# Editing a minibinder against a sea urchin histone H1

The target is the H15 domain of early embryonic histone H1 from the sea urchin Strongylocentrotus purpuratus, a linker histone that helps package DNA. The site is a mostly helical surface where positively charged side chains surround an exposed leucine and phenylalanine.

Target sequence: AHPPAAEMVATAITELKDRNGSSLQAIKKYIATNFDVQMDRQLLFIKRALKSGVEKGKLVQTKGKGASGSFKVNV

Starting binder, 92 residues: MTRKETLDEFFREGEELRNAISDAEQEAKARGGGPRTQAYLRELERMYQEATRLWLQQEDAEDAGASVEVLEELLRQLRELRDRFRAAKAAN

Structure prediction before any mutation:
Amino acid sequence: AHPPAAEMVATAITELKDRNGSSLQAIKKYIATNFDVQMDRQLLFIKRALKSGVEKGKLVQTKGKGASGSFKVNV
Amino acid sequence: MTRKETLDEFFREGEELRNAISDAEQEAKARGGGPRTQAYLRELERMYQEATRLWLQQEDAEDAGASVEVLEELLRQLRELRDRFRAAKAAN
């Protein structure tokens, strides 16, 4: 079992502490390492959580577009 | 419901449903395989694929600017699938 994707994404970004934001690849790796997930099945949820977080103003996309950039928590 | 509320509920419930189907698959596999268990696993795989199809359809509808009525219909279909999953799980 694991938390919902939005929760895992927020945790990953907070713990990675990348000054310029965390990439999707880094977020995927953190989640695969730290949560009991099947990543091939979780990827759609992670991408949706990133899109939704940016749309709601909870995340800032620092590079790229869609789910293919870097992301940090909006303070 | 508003457009935003409909989308939020759909994607939350869709994630919950696909995860619940995955959990049921793991539980059934742990019990070991007979014909009844294999039939159940095939049914679960079909429901998982259907949930994935609905997810992608909602994303496409969202991106195309579809009306809230279109988005609500997809939410209804997701909830019908959830009900079918719950019935299948209860029978197995």
């Amino acid at each position: 079992a694991h938390p919902p994707a939005a929760e895992m994404v927020a945790t990953a970004i907070t713990e990675l502490k990348d000054r310029n934001g965390s990439s999707l690849q880094a977020i995927k790796k953190y989640i695969a390492t730290n949560f009991d997930v099947q990543m091939d099945r979780q990827l759609l949820f992670i991408k949706r959580a990133l899109k939704s977080g940016v749309e709601k103003g909870k995340l800032v996309q620092t590079k790229g577009k869609g789910a293919s950039g870097s992301f940090k928590v909006n303070v | 419901m508003t457009r935003k509320e409909t989308l939020d509920e759909f994607f939350r419930e869709g994630e919950e449903l696909r995860n619940a189907i995955s959990d049921a698959e793991q539980e059934a596999k742990a019990r070991g395989g007979g014909p009844r268990t294999q039939a159940y696993l095939r049914e679960l795989e079909r429901m998982y694929q259907e949930a994935t199809r609905l997810w992608l359809q909602q994303e496409d509808a969202e991106d195309a600017g579809a009306s809230v009525e279109v988005l609500e219909e997809l939410l209804r279909q997701l909830r019908e699938l959830r009900d079918r999953f719950r019935a299948a799980k209860a029978a197995n």

All structures and outcomes here come from computational predictions judged at the interface, not from measurements.

The binder meets the site with two helices. Its W55 rests against target L44, F45 and R48, while its acidic residues form salt bridges with target R41, R48, K51 and K56. Each round edits the current lead, meaning the best binder so far.

## 1. What do K29->R, A51->G and L56->E do?

Binder L56, in helix 2, lies against target L44, while K29 in helix 1 and A51 in helix 2 have no regular partner. The combination is expected to hurt badly and is dropped. The binder can no longer be placed with confidence. Glycine may loosen the helix, and glutamate suits a leucine neighbor poorly, but these effects cannot be separated.

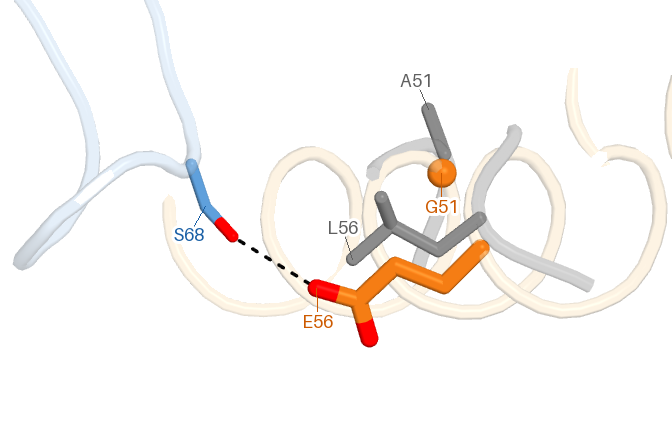
L56->E and A51->G with target S68, the old binder overlaid on the new pose; old side chains are gray, new ones orange and target residues blue. Dashes in these pictures mark polar contacts in a single prediction; the discussion ignores those that don't recur across predictions.

## 2. What comes of D23->Y?

Binder D23 sits in helix 1 with no lasting hold on the target. A tyrosine here is expected to make little difference, so the starting design remains the current lead. The ring finds no steady partner either, and binder L56 loses touch with target L44 at no apparent cost.

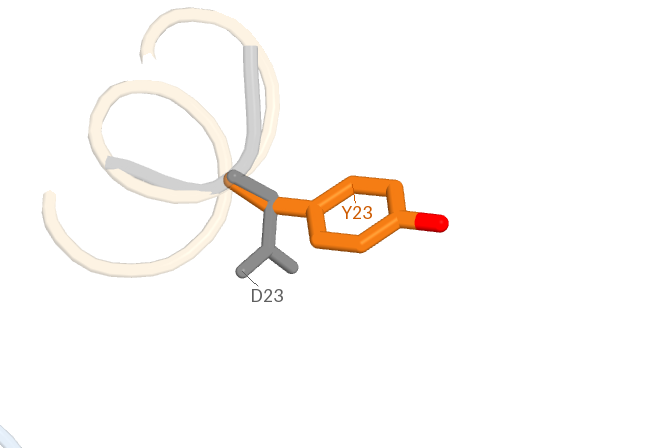
D23->Y, with no target residue near enough to draw.

## 3. What if D23->Y comes with M47->L and Y48->F?

In helix 2, binder Y48 leans on target R41, while M47, like D23, makes no stable contact. This set is expected to help, and all three edits enter the current lead.

F48 still lies against target R41, Y23 and L47 stay unengaged, and binder R18 gains a hydrogen bond to the R41 backbone. Since D23->Y alone is neutral, the benefit probably involves one or both helix 2 edits, perhaps through a subtle change in packing.

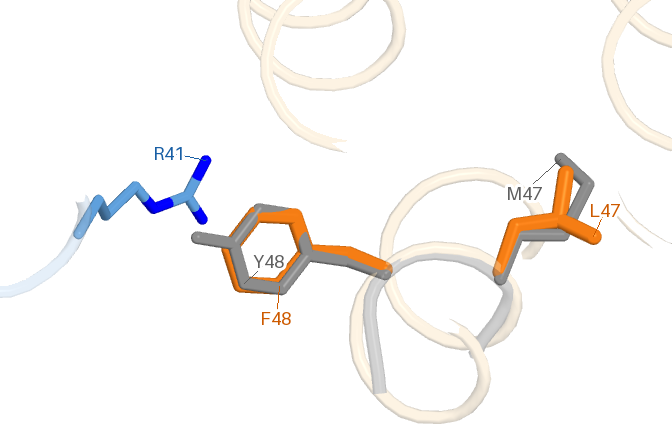
Y48->F and M47->L with target R41.

## 4. How do F11->Y, S22->W and Y23->F fare?

Along helix 1, binder F11 rests on target R48, S22 hydrogen-bonds to target R41, and Y23 is unpartnered. These edits are expected to hurt severely and are discarded. No reliable arrangement emerges. Tryptophan may be too bulky for the serine's place, although either accompanying edit could contribute.

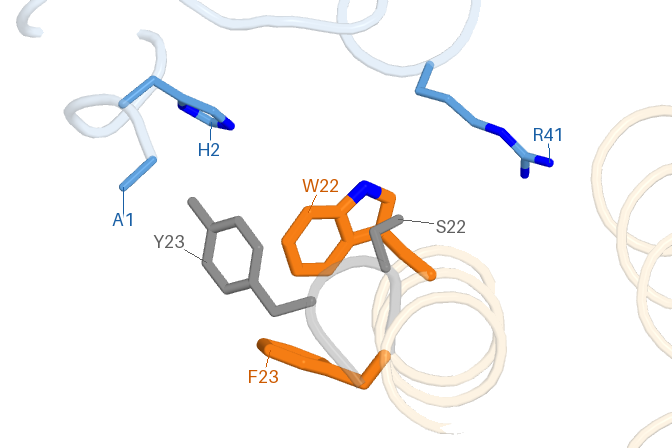
S22->W and Y23->F with target A1, H2 and R41.

## 5. What happens with F11->E, E15->I and R18->Y?

Binder F11 contacts target R48. E15 touches target P4 and F45 and hydrogen-bonds to the A5 backbone, while R18 meets target F45 and the R41 backbone. Replacing all three is expected to hurt greatly, so the current lead stands. The binder's position becomes uncertain, plausibly because aromatic packing and backbone hydrogen bonds are disturbed together.

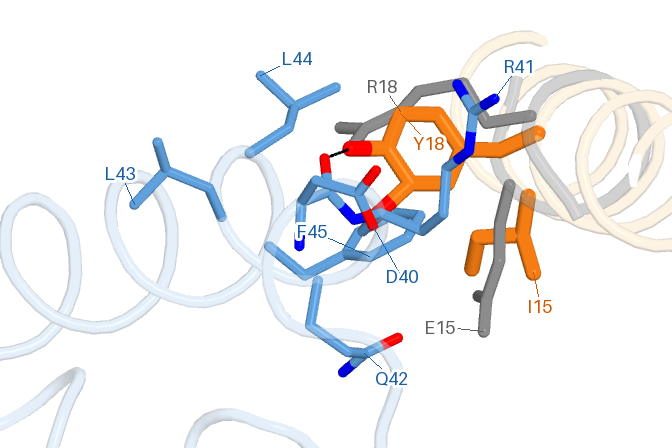
R18->Y and E15->I with target residues D40 through F45, the old binder overlaid on the new pose.

## 6. What does W55->Y do on its own?

Binder W55, in helix 2, spans target L44, F45 and R48. This single edit is expected to hurt a great deal and is not kept. The prediction no longer settles on a trustworthy complex. Tryptophan's broad double ring probably covers the hydrophobic patch and the neighboring arginine in a way the smaller tyrosine cannot.

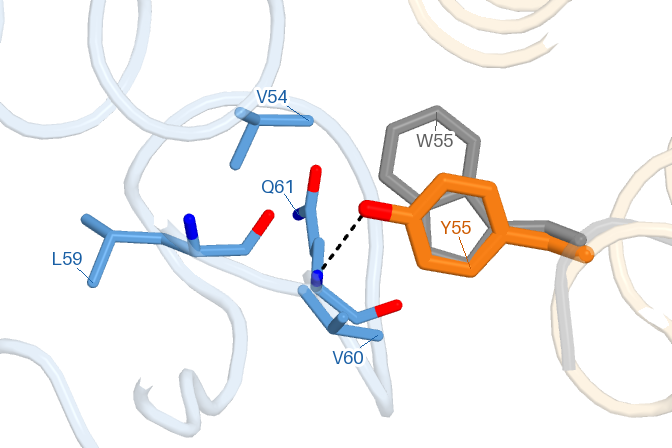
W55->Y with target V54, L59, V60 and Q61, the old binder overlaid on the new pose.

## 7. Where do F11->E, N19->T and E62->W take the design?

Binder F11 lies on target R48, and N19 hydrogen-bonds to target Q42. In helix 2, E62 forms salt bridges with target R48 and K51, close to the like-charged E55. Expected to hurt heavily, the trio is set aside. With no dependable placement, the cause is open, but target R48 loses both its aromatic neighbor and an established charge partner.

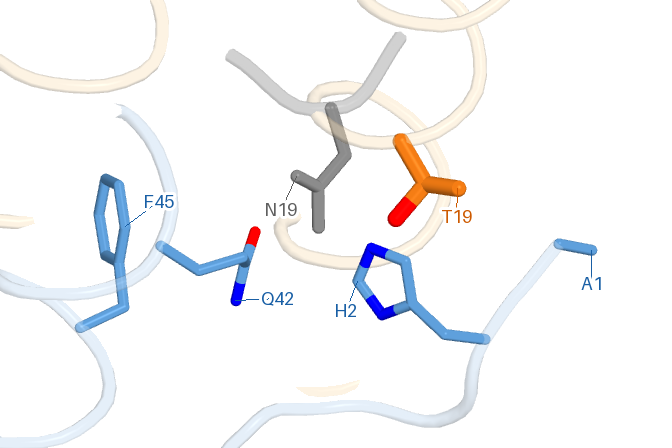
N19->T with target A1, H2, Q42 and F45.

## 8. What about F11->A alone?

This edit trims the binder ring that rests on target R48 down to a methyl group. It is expected to hurt sharply, and F11 stays. The binder has no convincing position without it. With nothing else changed, the ring itself appears important, likely because it offers a flat surface for the arginine to lie against.

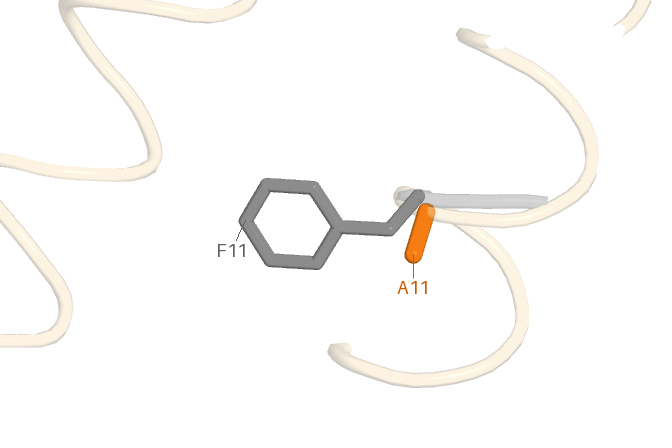
F11->A, the old binder overlaid on the new pose, with no target residue near enough to draw.

## 9. How does E59->W play out?

Binder E59, in helix 2, only grazes target L44 and R48. Tryptophan here is expected to hurt considerably, leaving the current lead as it is. The resulting complex is too uncertain to read. Added bulk may crowd the interface, or the lost negative charge may matter near such a positive surface.

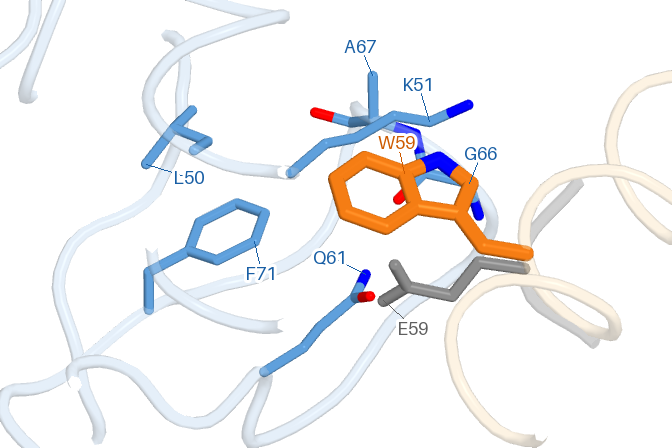
E59->W with target L50, K51, Q61 and F71 among the residues drawn, the old binder overlaid on the new pose.

## 10. What follows from Q26->T?

Binder Q26, in helix 1, has no consistent target contact in the current lead. The edit is expected to hurt badly and is rejected. No clear binding arrangement remains, which the contacts do not explain. Threonine is less at home in helices than glutamine, but its relevance here is a guess.

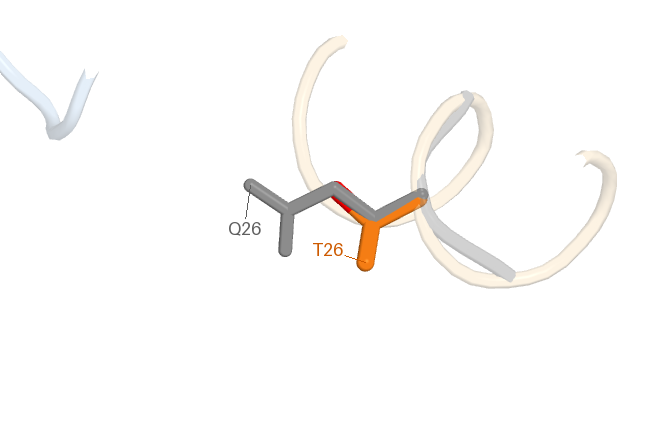
Q26->T, the old binder overlaid on the new pose, with no target residue within drawing range.

## 11. What is the effect of E9->T, R12->M and S22->T?

Of these helix 1 residues, only binder S22 has a steady contact, its hydrogen bond to target R41. Together the edits are expected to help, and all are carried forward.

T22 keeps that bond and also packs against target R41. Binder Y23 gains a hydrogen bond to target H2, while R18 loses its bond to the R41 backbone. Threonine's extra methyl plausibly adds packing without sacrificing the hydroxyl. T9 and M12 remain unengaged, though they may share the credit.

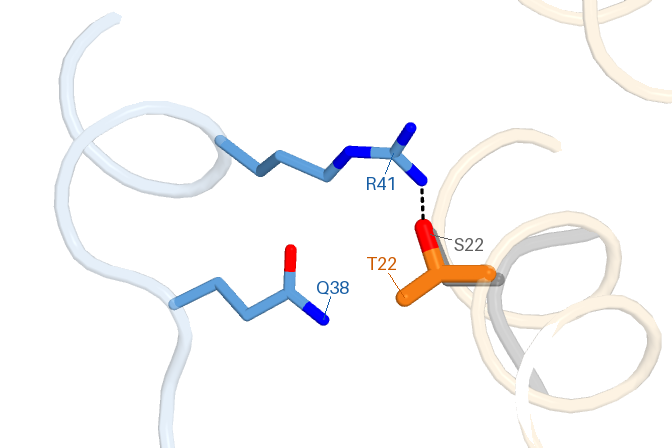
S22->T with target Q38 and R41.

## 12. What do W55->Y, E62->Y and D63->Y bring?

Binder W55 covers target L44, F45 and R48, E62 pairs with target R48 and K51, and D63 also pairs with K51. The three tyrosines are expected to hurt severely, and none is retained. The binder's placement is unreliable. W55->Y could suffice, given round 6, and removing the salt bridges probably adds to the damage.

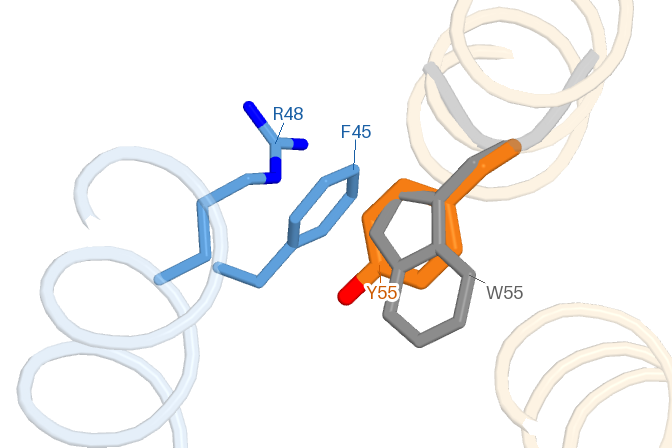
W55->Y with target F45 and R48, the old binder overlaid on the new pose.

## 13. How does the binder take F11->T, R18->W and Y23->S?

Binder F11 and R18 rest against target R48 and F45 respectively, and Y23 hydrogen-bonds to target H2. The current lead stays, because this set is expected to hurt greatly. There is no credible complex to inspect. Losing the F11 ring is a likely cause after round 8, but the other edits are not cleared.

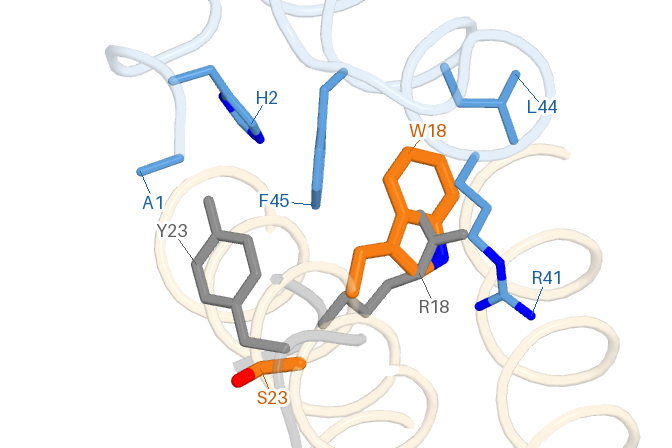
R18->W and Y23->S with target A1, H2, R41, L44 and F45.

## 14. What results from T37->N, F48->Y and W55->Y?

In helix 2, binder T37 has no regular partner, F48 meets target R41, and W55 spans target L44, F45 and R48. The edits are expected to hurt a lot and are dropped.

N37 stays unengaged and Y48 still meets target R41. Y55 touches target L44 and F45 and hydrogen-bonds to the L44 backbone, but no longer rests on R48. Binder Y23 and L56 also lose target H2 and L44 respectively. Alongside round 6, this suggests that a new hydrogen bond cannot replace tryptophan's reach.

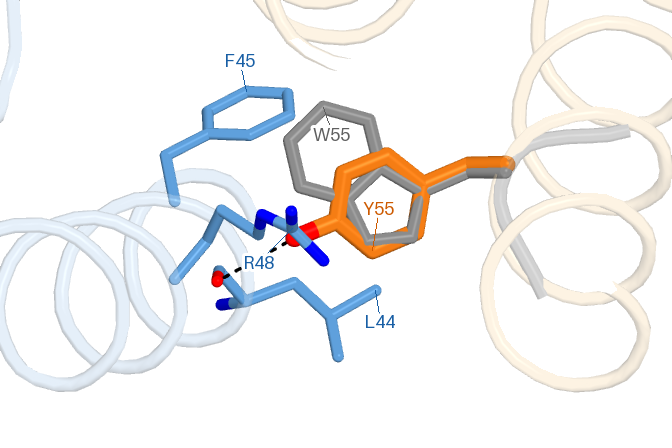
W55->Y with target L44, F45 and R48.

## 15. What about F11->W, E59->R and E62->Y?

All three binder positions border target R48: F11 lies against it, E59 brushes it, and E62 forms salt bridges with it and target K51. Changing them together is expected to hurt heavily, so nothing is kept. The binder finds no well-defined position. Removing acids and adding an arginine probably works against this positive patch, and the larger ring may fit poorly.

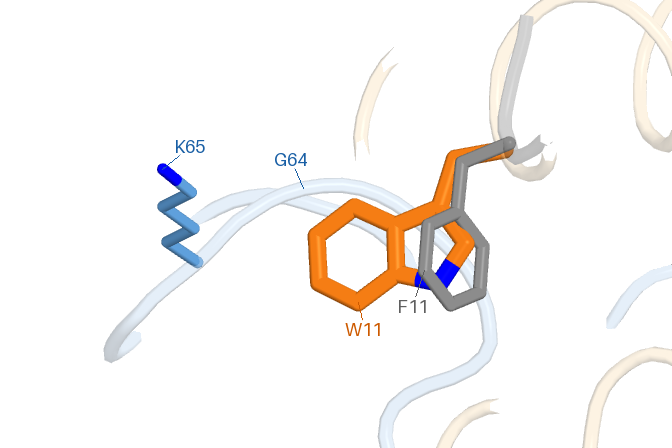
F11->W with target G64 and K65, the old binder overlaid on the new pose.

## 16. What does R18->L change?

Binder R18, in helix 1, lies against target F45 and makes no hydrogen bond to the target in the current lead. Leucine is expected to help, and the edit is adopted.

L18 keeps the contact with target F45, while binder L56 loses target L44. A nonpolar side chain likely suits the phenylalanine ring, and it also removes a positive charge facing an already positive target.

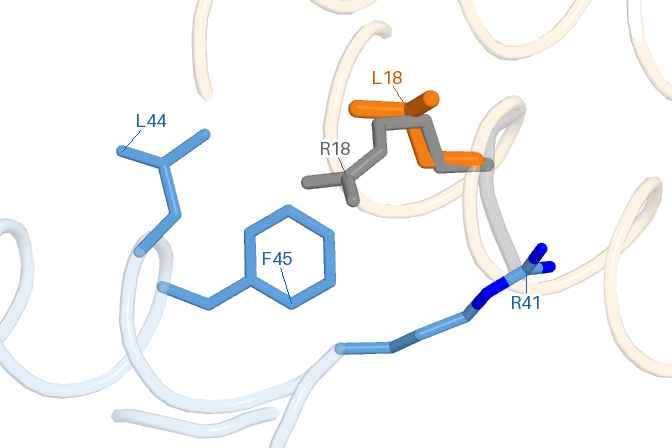
R18->L with target R41, L44 and F45.

## 17. How does A61->L fare?

Binder A61, in helix 2, makes no sustained contact with the target. The edit is expected neither to help nor to hurt appreciably, and it is not kept. L61 is just as unengaged, which may be why. Elsewhere, binder E45 loses its salt bridge to target R41 and binder K4 no longer sits near the like-charged target K56, changes that could offset each other.

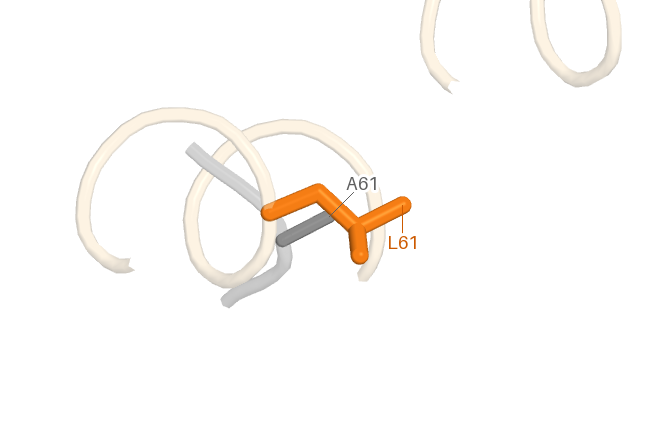
A61->L, with no target residue near enough to draw.

## What this target wants from a binder

The best design is the one from round 16, carrying E9->T, R12->M, R18->L, S22->T, D23->Y, M47->L and Y48->F. Together these edits are expected to help greatly relative to the start, and the interface is predicted with confidence.

Final binder: MTRKETLDTFFMEGEELLNAITYAEQEAKARGGGPRTQAYLRELERLFQEATRLWLQQEDAEDAGASVEVLEELLRQLRELRDRFRAAKAAN

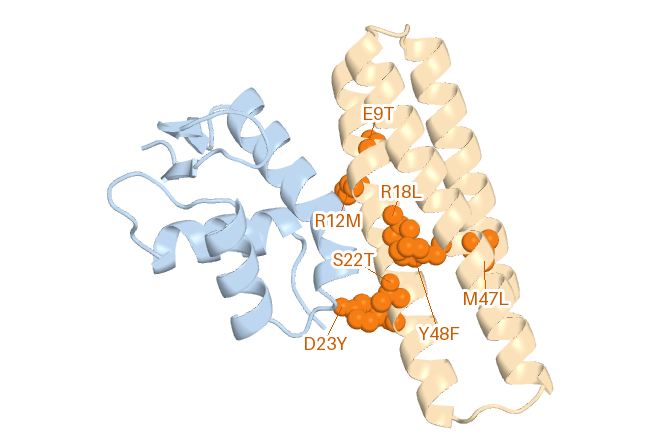
The whole final complex, with the target pale blue, the binder pale orange and side chains that differ from the start as orange spheres.

The predictions favor an aromatic and nonpolar center. Binder W55 spans target L44, F45 and R48, F11 supports target R48, and leucine does better than arginine at binder position 18, against target F45. Each of these preferences is backed by a single edit.

Around target R41, the favored design offers a small hydroxyl-bearing side chain at T22, a ring at F48, and acids at E25 and E45, though T22 and F48 are only tested alongside other edits. More acids meet the rest of the positive rim: binder D8 pairs with target K56, E62 with R48 and K51, and D63 with K51. Hydrogen bonds complete the modelled interface, from binder E15, N19, Y23 and Q26 to the target's A5 backbone, Q42, H2 and Q38 respectively.

The predictions disfavor shrinking binder F11 or W55, placing tryptophan at position 59, and placing threonine at 26. Less directly, they argue against great bulk at 22 and against trading the acids at 62 and 63 for aromatics. They also counsel care with seemingly idle positions, since a residue with little visible contact can still be costly to edit.